# Nanobody design against an Spx/MgsR family protein

The target is an Spx/MgsR family RNA polymerase-binding regulatory protein from a Myxococcales bacterium.

Target sequence: MKVYYYPKCGTCRKLLKWLENEGVEASVVDIVESPPSRVELESLVERSGLPLSKWFNTSGLSYRNGGFSERLKTMTRNEALDALAADGKLIKRPIVVYGDKVWVGLTELPL

Starting nanobody, numbered sequentially along the chain: QVQLQESGGGLVQAGGSLRLSCAASGTTFSLYSMGWYRQAPGKERELVAGISSGGSTNYADSVKSRFTISRDNAKNTVYLQMNSLKPEDTAVYYCAAYSYDNVGKEYWGQGTQVTVSS

A model of the two together, with the target as the first chain:
Amino acid sequence: MKVYYYPKCGTCRKLLKWLENEGVEASVVDIVESPPSRVELESLVERSGLPLSKWFNTSGLSYRNGGFSERLKTMTRNEALDALAADGKLIKRPIVVYGDKVWVGLTELPL
Amino acid sequence: QVQLQESGGGLVQAGGSLRLSCAASGTTFSLYSMGWYRQAPGKERELVAGISSGGSTNYADSVKSRFTISRDNAKNTVYLQMNSLKPEDTAVYYCAAYSYDNVGKEYWGQGTQVTVSS
Repeated sequence: MKVYYYPKCGTCRKLLKWLENEGVEASVVDIVESPPSRVELESLVERSGLPLSKWFNTSGLSYRNGGFSERLKTMTRNEALDALAADGKLIKRPIVVYGDKVWVGLTELPL
Repeated sequence: QVQLQESGGGLVQAGGSLRLSCAASGTTFSLYSMGWYRQAPGKERELVAGISSGGSTNYADSVKSRFTISRDNAKNTVYLQMNSLKPEDTAVYYCAAYSYDNVGKEYWGQGTQVTVSS
């Protein structure tokens, strides 16, 4: 199991505590320091079953300061993937990768 | 531009089943991510189930073992099979489509009422 997280994210801290309480071992990655590559991001989005628009961290400063609520209305898929890959603060978290499953933004996993 | 039309809602007794359909027109459906959302009175709209263009699925915990999302690209239709219905499933159910090419473009149906009586 691999978890992309952000240390200052409350949802991320709740998930990591839940994993600890459940005895689930995971490799953790700081999503800002080591964001998924553009190619990996596209794969993760598909495997999550969620649309690309739901992968944006709408509560974050990078989202607000970058004006993404307006910009997304005209962004192409390639532009959006490039933006997410260029700034891990834009990416919704936590991201959990477990086998073929990808979960986003949960405090507990449906194991 | 995409138009979505939900159908299959209605009144059903607890323990019963319904199948919702959402017909899409006006674009290349096979490239779209699709979803079912619901909104109960006094609550926020919540994701029930999603399906990617490649067929990957996602479910809310409250419905995972009872509901199944599927798509038929030949008919431009997404389905929600709802089994073992509970009164708590009572809501307006909305179909959503997410543009593949323009990330911020979302399309919504008018909604279909599902009422589960005890």

Every structure and outcome here comes from a model's prediction, and none from an experiment.

## G to L at position 54, S to D at position 56

In the binder's CDR2, the G54 backbone hydrogen-bonds to target E46, while S56 bonds to that residue's backbone and rests against target R47. Under these mutations, predicted affinity moves sharply downward, and no reliable pose emerges. Leucine may crowd the turn, or aspartate may repel E46. The starting nanobody remains the working design.

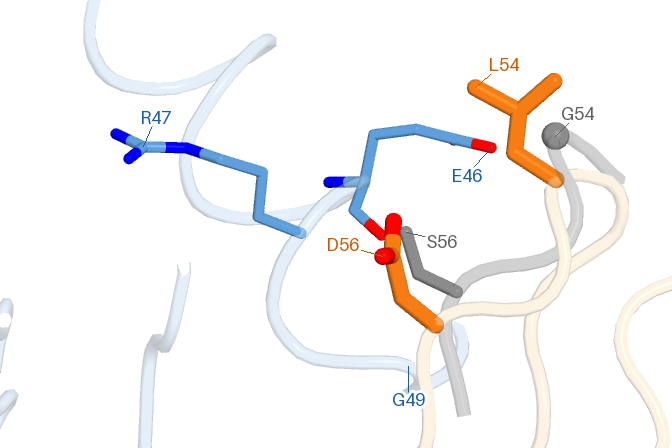
Mutations at 54 and 56 near target E46, R47 and G49, with old side chains gray, new ones orange and target residues blue. The close-ups each come from a single predicted structure, whose polar contacts are dashed; the text counts only contacts that most of the models share.

## T to L at position 57, N to Q at position 102

Binder T57 grazes target S48 and G49, and N102 in CDR3 grazes target T74 and M75. Given these longer side chains, the model expects diminished binding. It finds no convincing pose, and such light original contacts do not explain the loss.

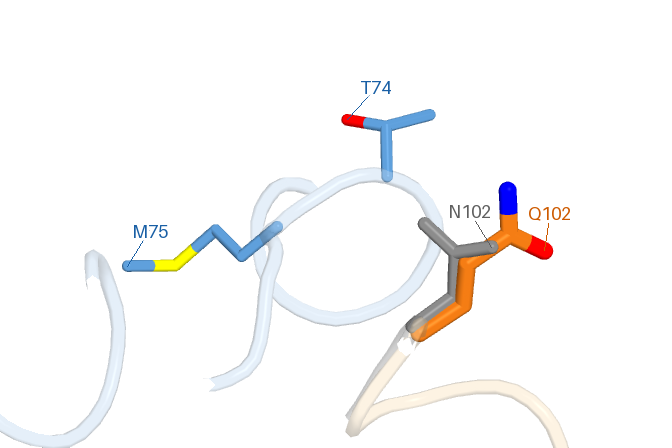
N to Q at position 102, beside target T74 and M75.

## S to D at position 53, E to L at position 106

Binder S53 lies at the edge of target E46, and binder E106 brushes target S53 and K54. By the model's reckoning, this variant is a much weaker binder, with no settled pose. Charge could explain it, since one mutation adds an acid beside a glutamate and the other removes an acid near a lysine.

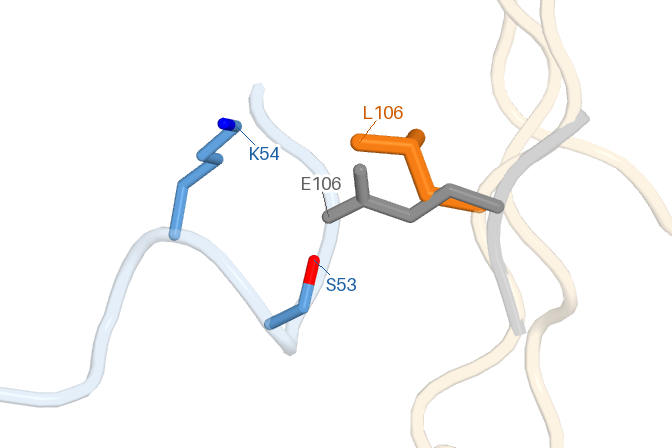
E to L at position 106, overlaid on the earlier pose near target S53 and K54.

## G to Y at position 50, D to Q at position 101

Binder G50 just reaches target G49, and D101 shares a backbone hydrogen bond with target R77. Carrying both mutations, the modelled complex appears about as stable as before.

Y50 packs against target G49, L50 and P51, binder Y100 takes over the R77 bond, and binder D61 forms a salt bridge with target K101. However, binder G54 and S56 lose their bonds to E46, and S33 leaves P51. Gains and losses seem to cancel, and neither mutation is kept.

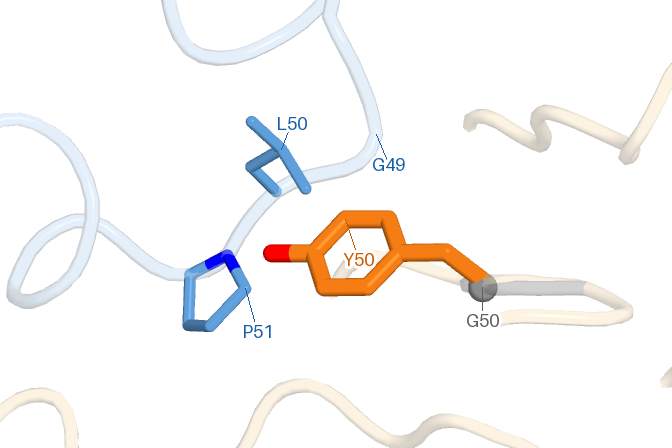
G to Y at position 50 by target G49, L50 and P51, with the old binder overlaid on the new pose.

## V to E at position 103, E to Y at position 106

Binder V103 nestles among target L52, S53, R77 and A80 and bonds to M75 through the backbone, while E106 sits near target K54. Placed in the working design, these mutations shift predicted binding very unfavorably, leaving no dependable pose. Burying a charge in a largely nonpolar pocket is a likely cost, though losing the acid at 106 may contribute.

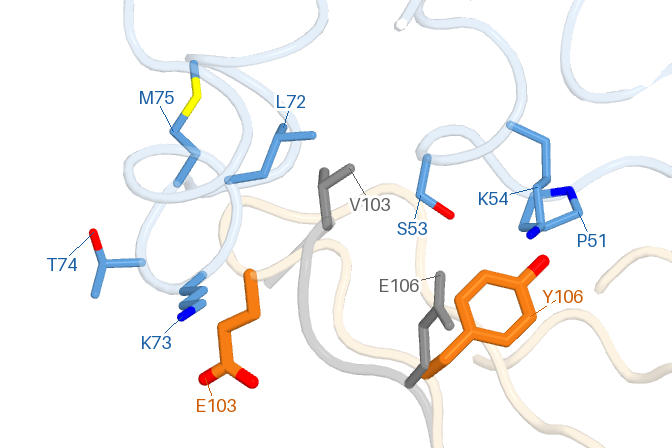
Mutations at 103 and 106, overlaid on the earlier pose near target S53, K54, L72 and M75.

## S to G at positions 33 and 56

Binder S33 in CDR1 packs against target P51, and S56 contacts target E46 and R47. With both side chains removed, predicted affinity hardly moves. The glycines make little contact, but binder S52 gains packing and a backbone-directed bond at E46, which may compensate. Neither serine looks essential, and the working design is unchanged.

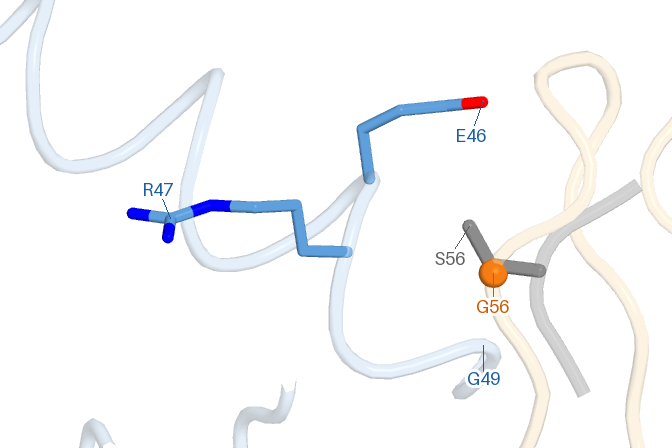
S to G at position 56, near target E46, R47 and G49.

## D to W at position 101, G to W at position 104

Binder D101 and G104 form backbone hydrogen bonds with target R77 and L72, respectively. Given two tryptophans, the model expects weaker binding and cannot place the nanobody with confidence. A loop whose backbone runs this close to the target may lack room for large rings.

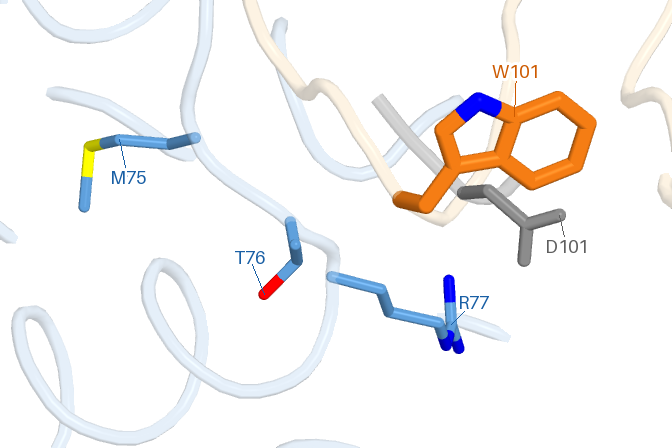
D to W at position 101, overlaid on the earlier pose near target M75, T76 and R77.

## N to Y at position 58, V to I at position 103

Binder N58 bonds to the backbone of target S48 and lies against G49, while V103 occupies the pocket by target L52 and A80. By the model's reckoning, this variant is a far stronger binder, and it becomes the working design.

Y58 gives up the hydrogen bond but covers target G49 and L50. I103 retains valine's contacts and adds packing against target L72 and M75. Binder S52 also gains a bond to the E46 backbone, and D61 engages target L106 and T107. Fuller nonpolar packing is a plausible cause, although the two mutations' shares cannot be separated.

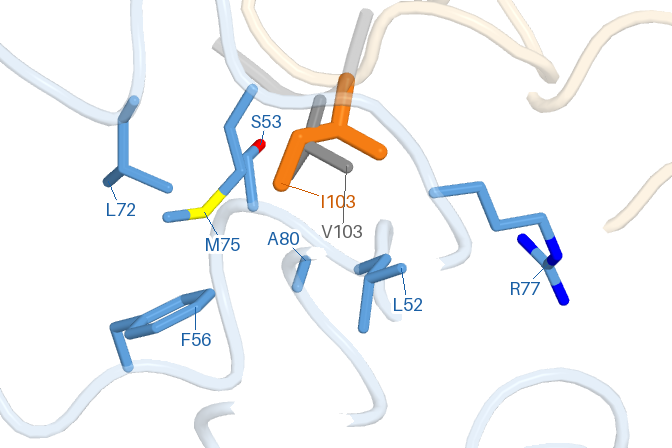
V to I at position 103, among target L52, F56, L72, M75, R77 and A80.

## D to E at position 101, N to I at position 102

Binder D101 holds its backbone bond to target R77, and N102 only skims target M75 and T76. Carrying these mutations, the modelled complex appears more stable, and both are kept.

E101 preserves the bond, and I102 packs against target T74 and T76, whose methyl groups may suit a nonpolar neighbor. Binder I103 now reaches target F56, and framework Y37 bonds to target K54, suggesting a closer overall fit.

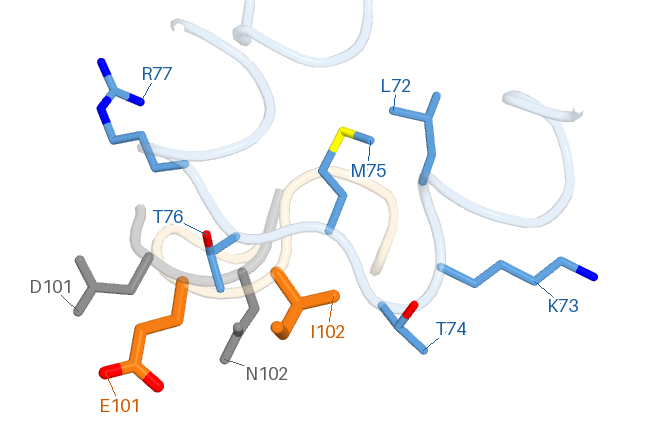
Mutations at 101 and 102, along the target stretch from L72 to R77.

## Y to F at positions 98 and 100

Binder Y98 rests on target P51 and K54, and Y100 on target R77. Removing both hydroxyls shifts predicted binding very unfavorably, and no trustworthy pose remains. Neither tyrosine showed a hydrogen bond to the target, so the contacts leave this unexplained.

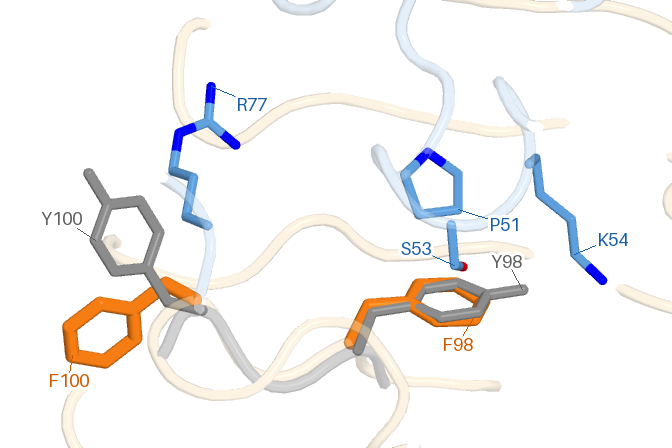
Y to F at positions 98 and 100, near target P51, K54 and R77.

## G to D at position 50, T to D at position 57

Binder G50 and T57 both lightly touch the target around G49. Under these mutations, predicted affinity falls steeply and the pose becomes uncertain. The carboxylates would probably lose water beside an uncharged loop that offers little in return.

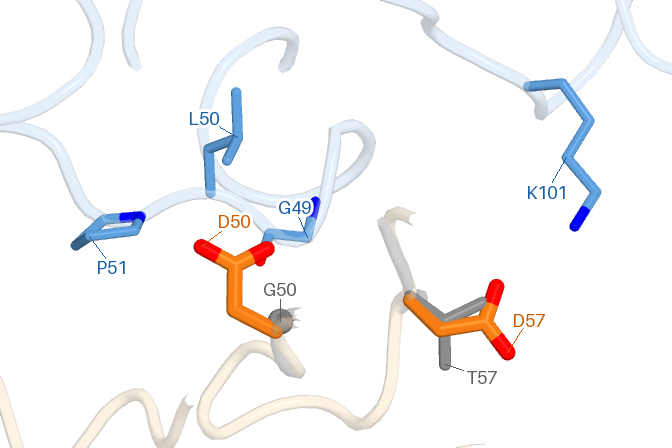
Aspartates at 50 and 57, overlaid on the earlier pose near target G49, L50, P51 and K101.

## S to H at position 52, Y to L at position 58

Binder S52 hydrogen-bonds to both the side chain and backbone of target E46, and Y58 covers target G49 and L50. Given these mutations, the model expects greatly diminished binding.

L58 touches the same residues, while H52 packs against target V45, E46 and G49 without serine's bonds. Binder Y37, I51 and G54 also lose hydrogen bonds, despite a new salt bridge from binder E106 to target K54. Histidine may be too large for this polar network.

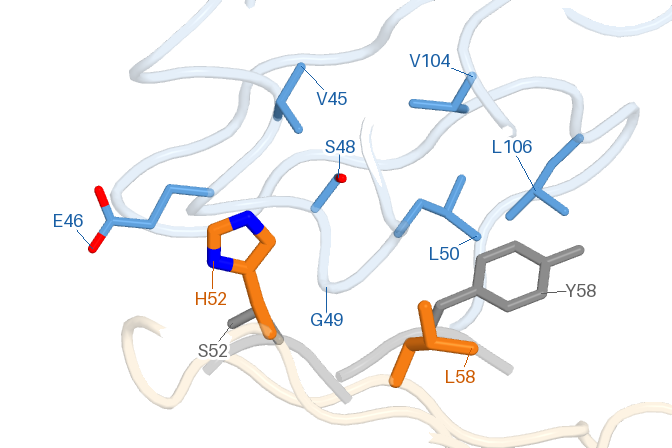
Mutations at 52 and 58, near target V45, E46, G49 and L50.

## S to G at position 53, G to P at position 55

Binder S53 and G55 make only glancing contact with target E46. By the model's reckoning, this variant is a weaker binder. Neither new residue holds a contact, and binder S52 loses its bond to the E46 backbone. Both mutations alter backbone flexibility, so the turn may be distorted.

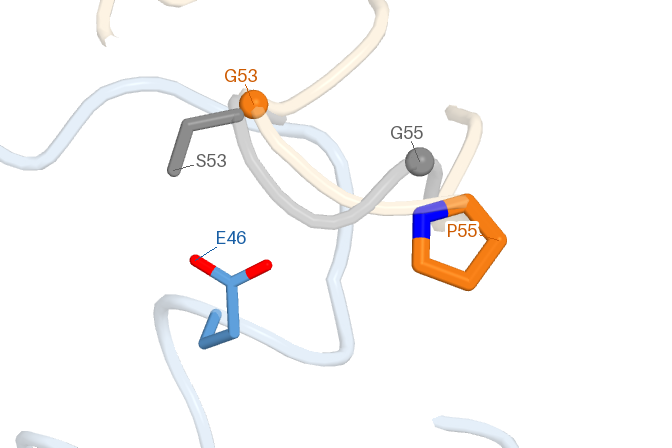
Mutations at 53 and 55, beside target E46.

## I to Q at position 51, S to N at position 56

Binder I51 shares a backbone bond with target G49, and S56 contacts target E46 and R47. Carrying these mutations, the modelled complex appears about equally stable. N56 adds a bond to the E46 side chain, but Q51 loses the G49 bond and S52 loses its hold on the E46 backbone. This apparently even trade is not carried forward.

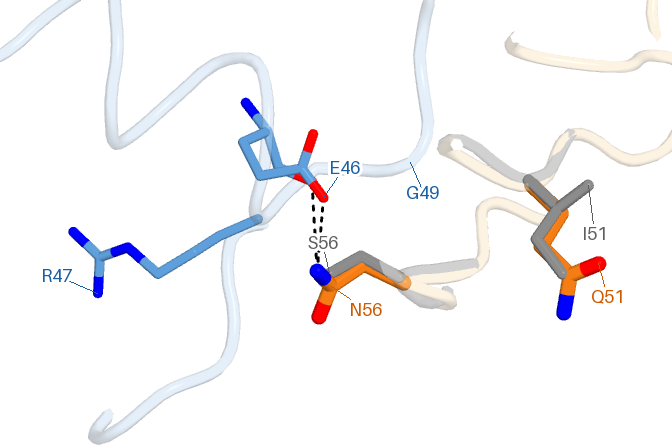
Mutations at 51 and 56, near target E46, R47 and G49.

## S to T at position 33, Y to F at position 98

Binder S33 and Y98 both lean on target P51, and Y98 also touches K54. Placed in the working design, these mutations shift predicted binding favorably, and both are retained.

T33 and F98 still pack against P51. Binder S52 gains packing on E46, while the F98 ring leaves K54 and E101 loses its R77 bond. Adding a methyl and removing a hydroxyl may suit the nonpolar proline ring. F98 is evidently acceptable in this setting, despite the earlier result with paired phenylalanines.

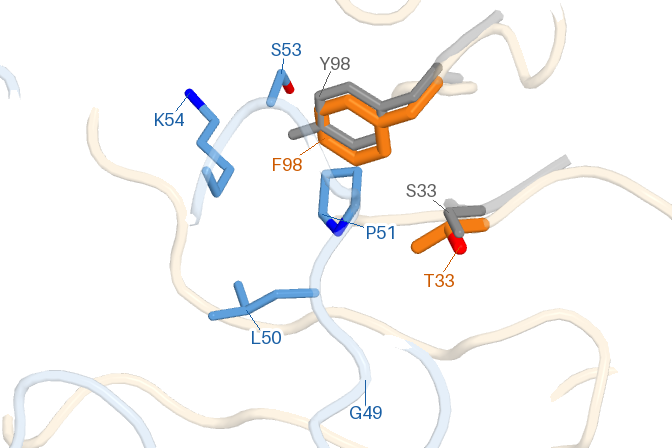
Mutations at 33 and 98, around target P51 and K54.

## L to S at position 31, Y to F at position 100

Binder L31 has no lasting target contact, and Y100 lies against target R77. Under these mutations, predicted affinity stays about level, and neither is kept. F100 maintains the packing, and binder K64 gains a salt bridge with target E108. Here the ring seems sufficient, even alongside F98.

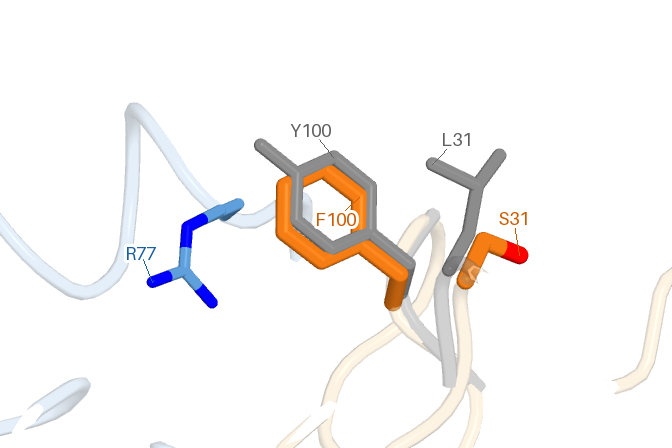
Mutations at 31 and 100, with target R77.

## Y to S at position 59, Y to F at position 100

Binder Y59 makes no consistent target contact, whereas Y100 packs against target R77. Given this pair, the model expects much weaker binding.

The pose shifts, F100 nearly leaves R77, and hydrogen bonds are lost from binder Y37 to target K54 and from I103 to target S53. Since F100 was just tolerated, the cause may be S59 or the combination.

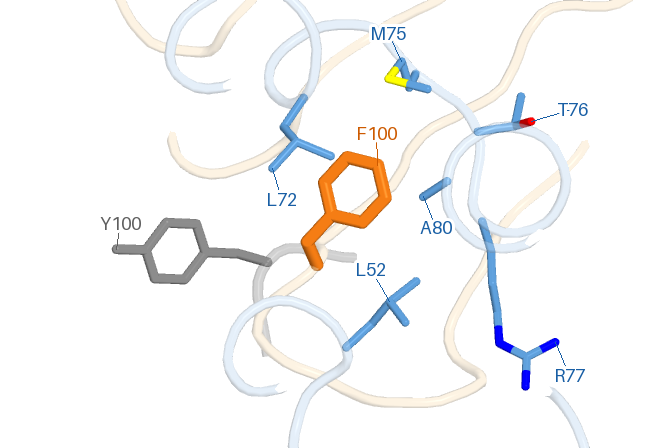
Y to F at position 100 near target M75, T76 and R77, with the old binder overlaid on the new pose.

## Y to S at position 59, E to Q at position 101

Binder Y59 sits off the interface, and E101 brushes target M75, T76 and R77. By the model's reckoning, this variant binds about as well as the working design, which stays in place.

S59 grazes target L106, and Q101 restores the backbone bond to R77. S59 and F100 are thus each tolerated with another partner, suggesting that their joint cost depends on context.

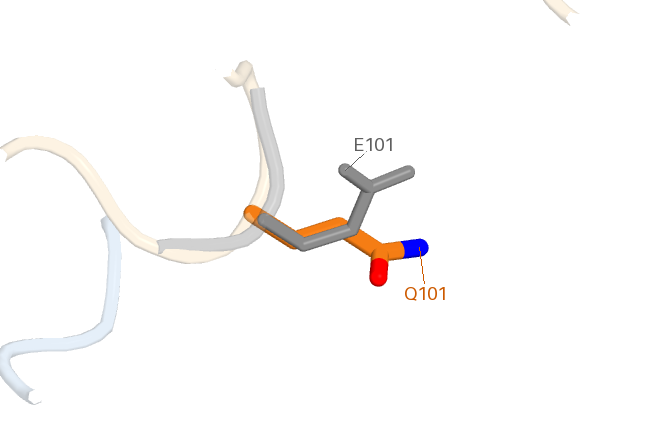
E to Q at position 101, with no target residue near enough to draw.

## S to D at position 52, E to D at position 101

Binder S52 bonds to and packs against target E46, while E101 lies lightly by target R77. Carrying these mutations, the modelled complex appears far less stable and has no well-defined pose. Earlier working designs accommodated D101, so suspicion falls on D52, which replaces a hydrogen-bond donor with a negative charge facing E46.

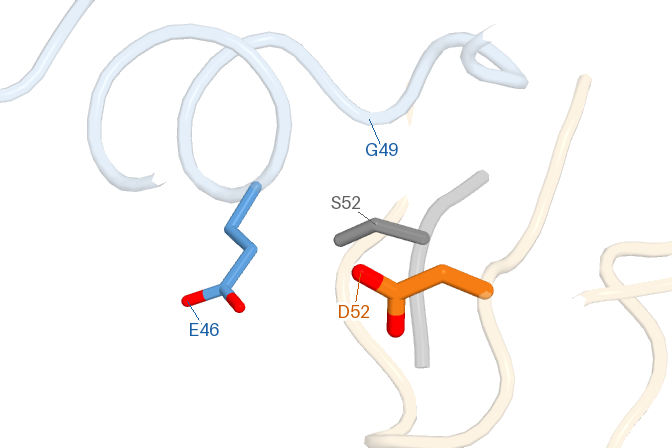
S to D at position 52, near target E46 and G49.

## What the predictions favor

The best design overall carries T33, Y58, F98, E101, I102 and I103. It has a confidently modelled interface and is predicted to bind far better than the starting nanobody.

Final sequence: QVQLQESGGGLVQAGGSLRLSCAASGTTFSLYTMGWYRQAPGKERELVAGISSGGSTYYADSVKSRFTISRDNAKNTVYLQMNSLKPEDTAVYYCAAFSYEIIGKEYWGQGTQVTVSS

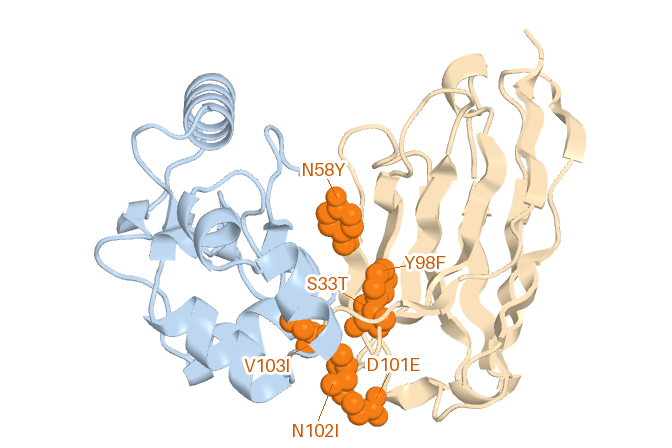
The final complex, with the target pale blue, the binder pale orange and mutated side chains as orange spheres.

The predictions favor a branched nonpolar side chain at binder position 103, filling the pocket formed by target L52, F56, L72, M75 and A80. Beside it, isoleucine at 102 covers target T74, glycine at 104 bonds to the L72 backbone, and an aromatic ring at 100 rests on R77. Along target G49 to P51, they favor Y58, T33 and F98, though each arrived as half of a pair.

The polar contacts favor a small donor at binder position 52 and a glycine-containing turn at 54 and 55 around target E46. Target K54 is met by binder Y37 and the acid at 106. Positions 56 and 101 appear more forgiving.

The predictions disfavor acids facing E46, beside G49 or inside the 103 pocket, as well as bulky residues where the binder's backbone runs close to the target. Even conservative mutations need checking in combination, because their computed effect can change with the rest of the sequence.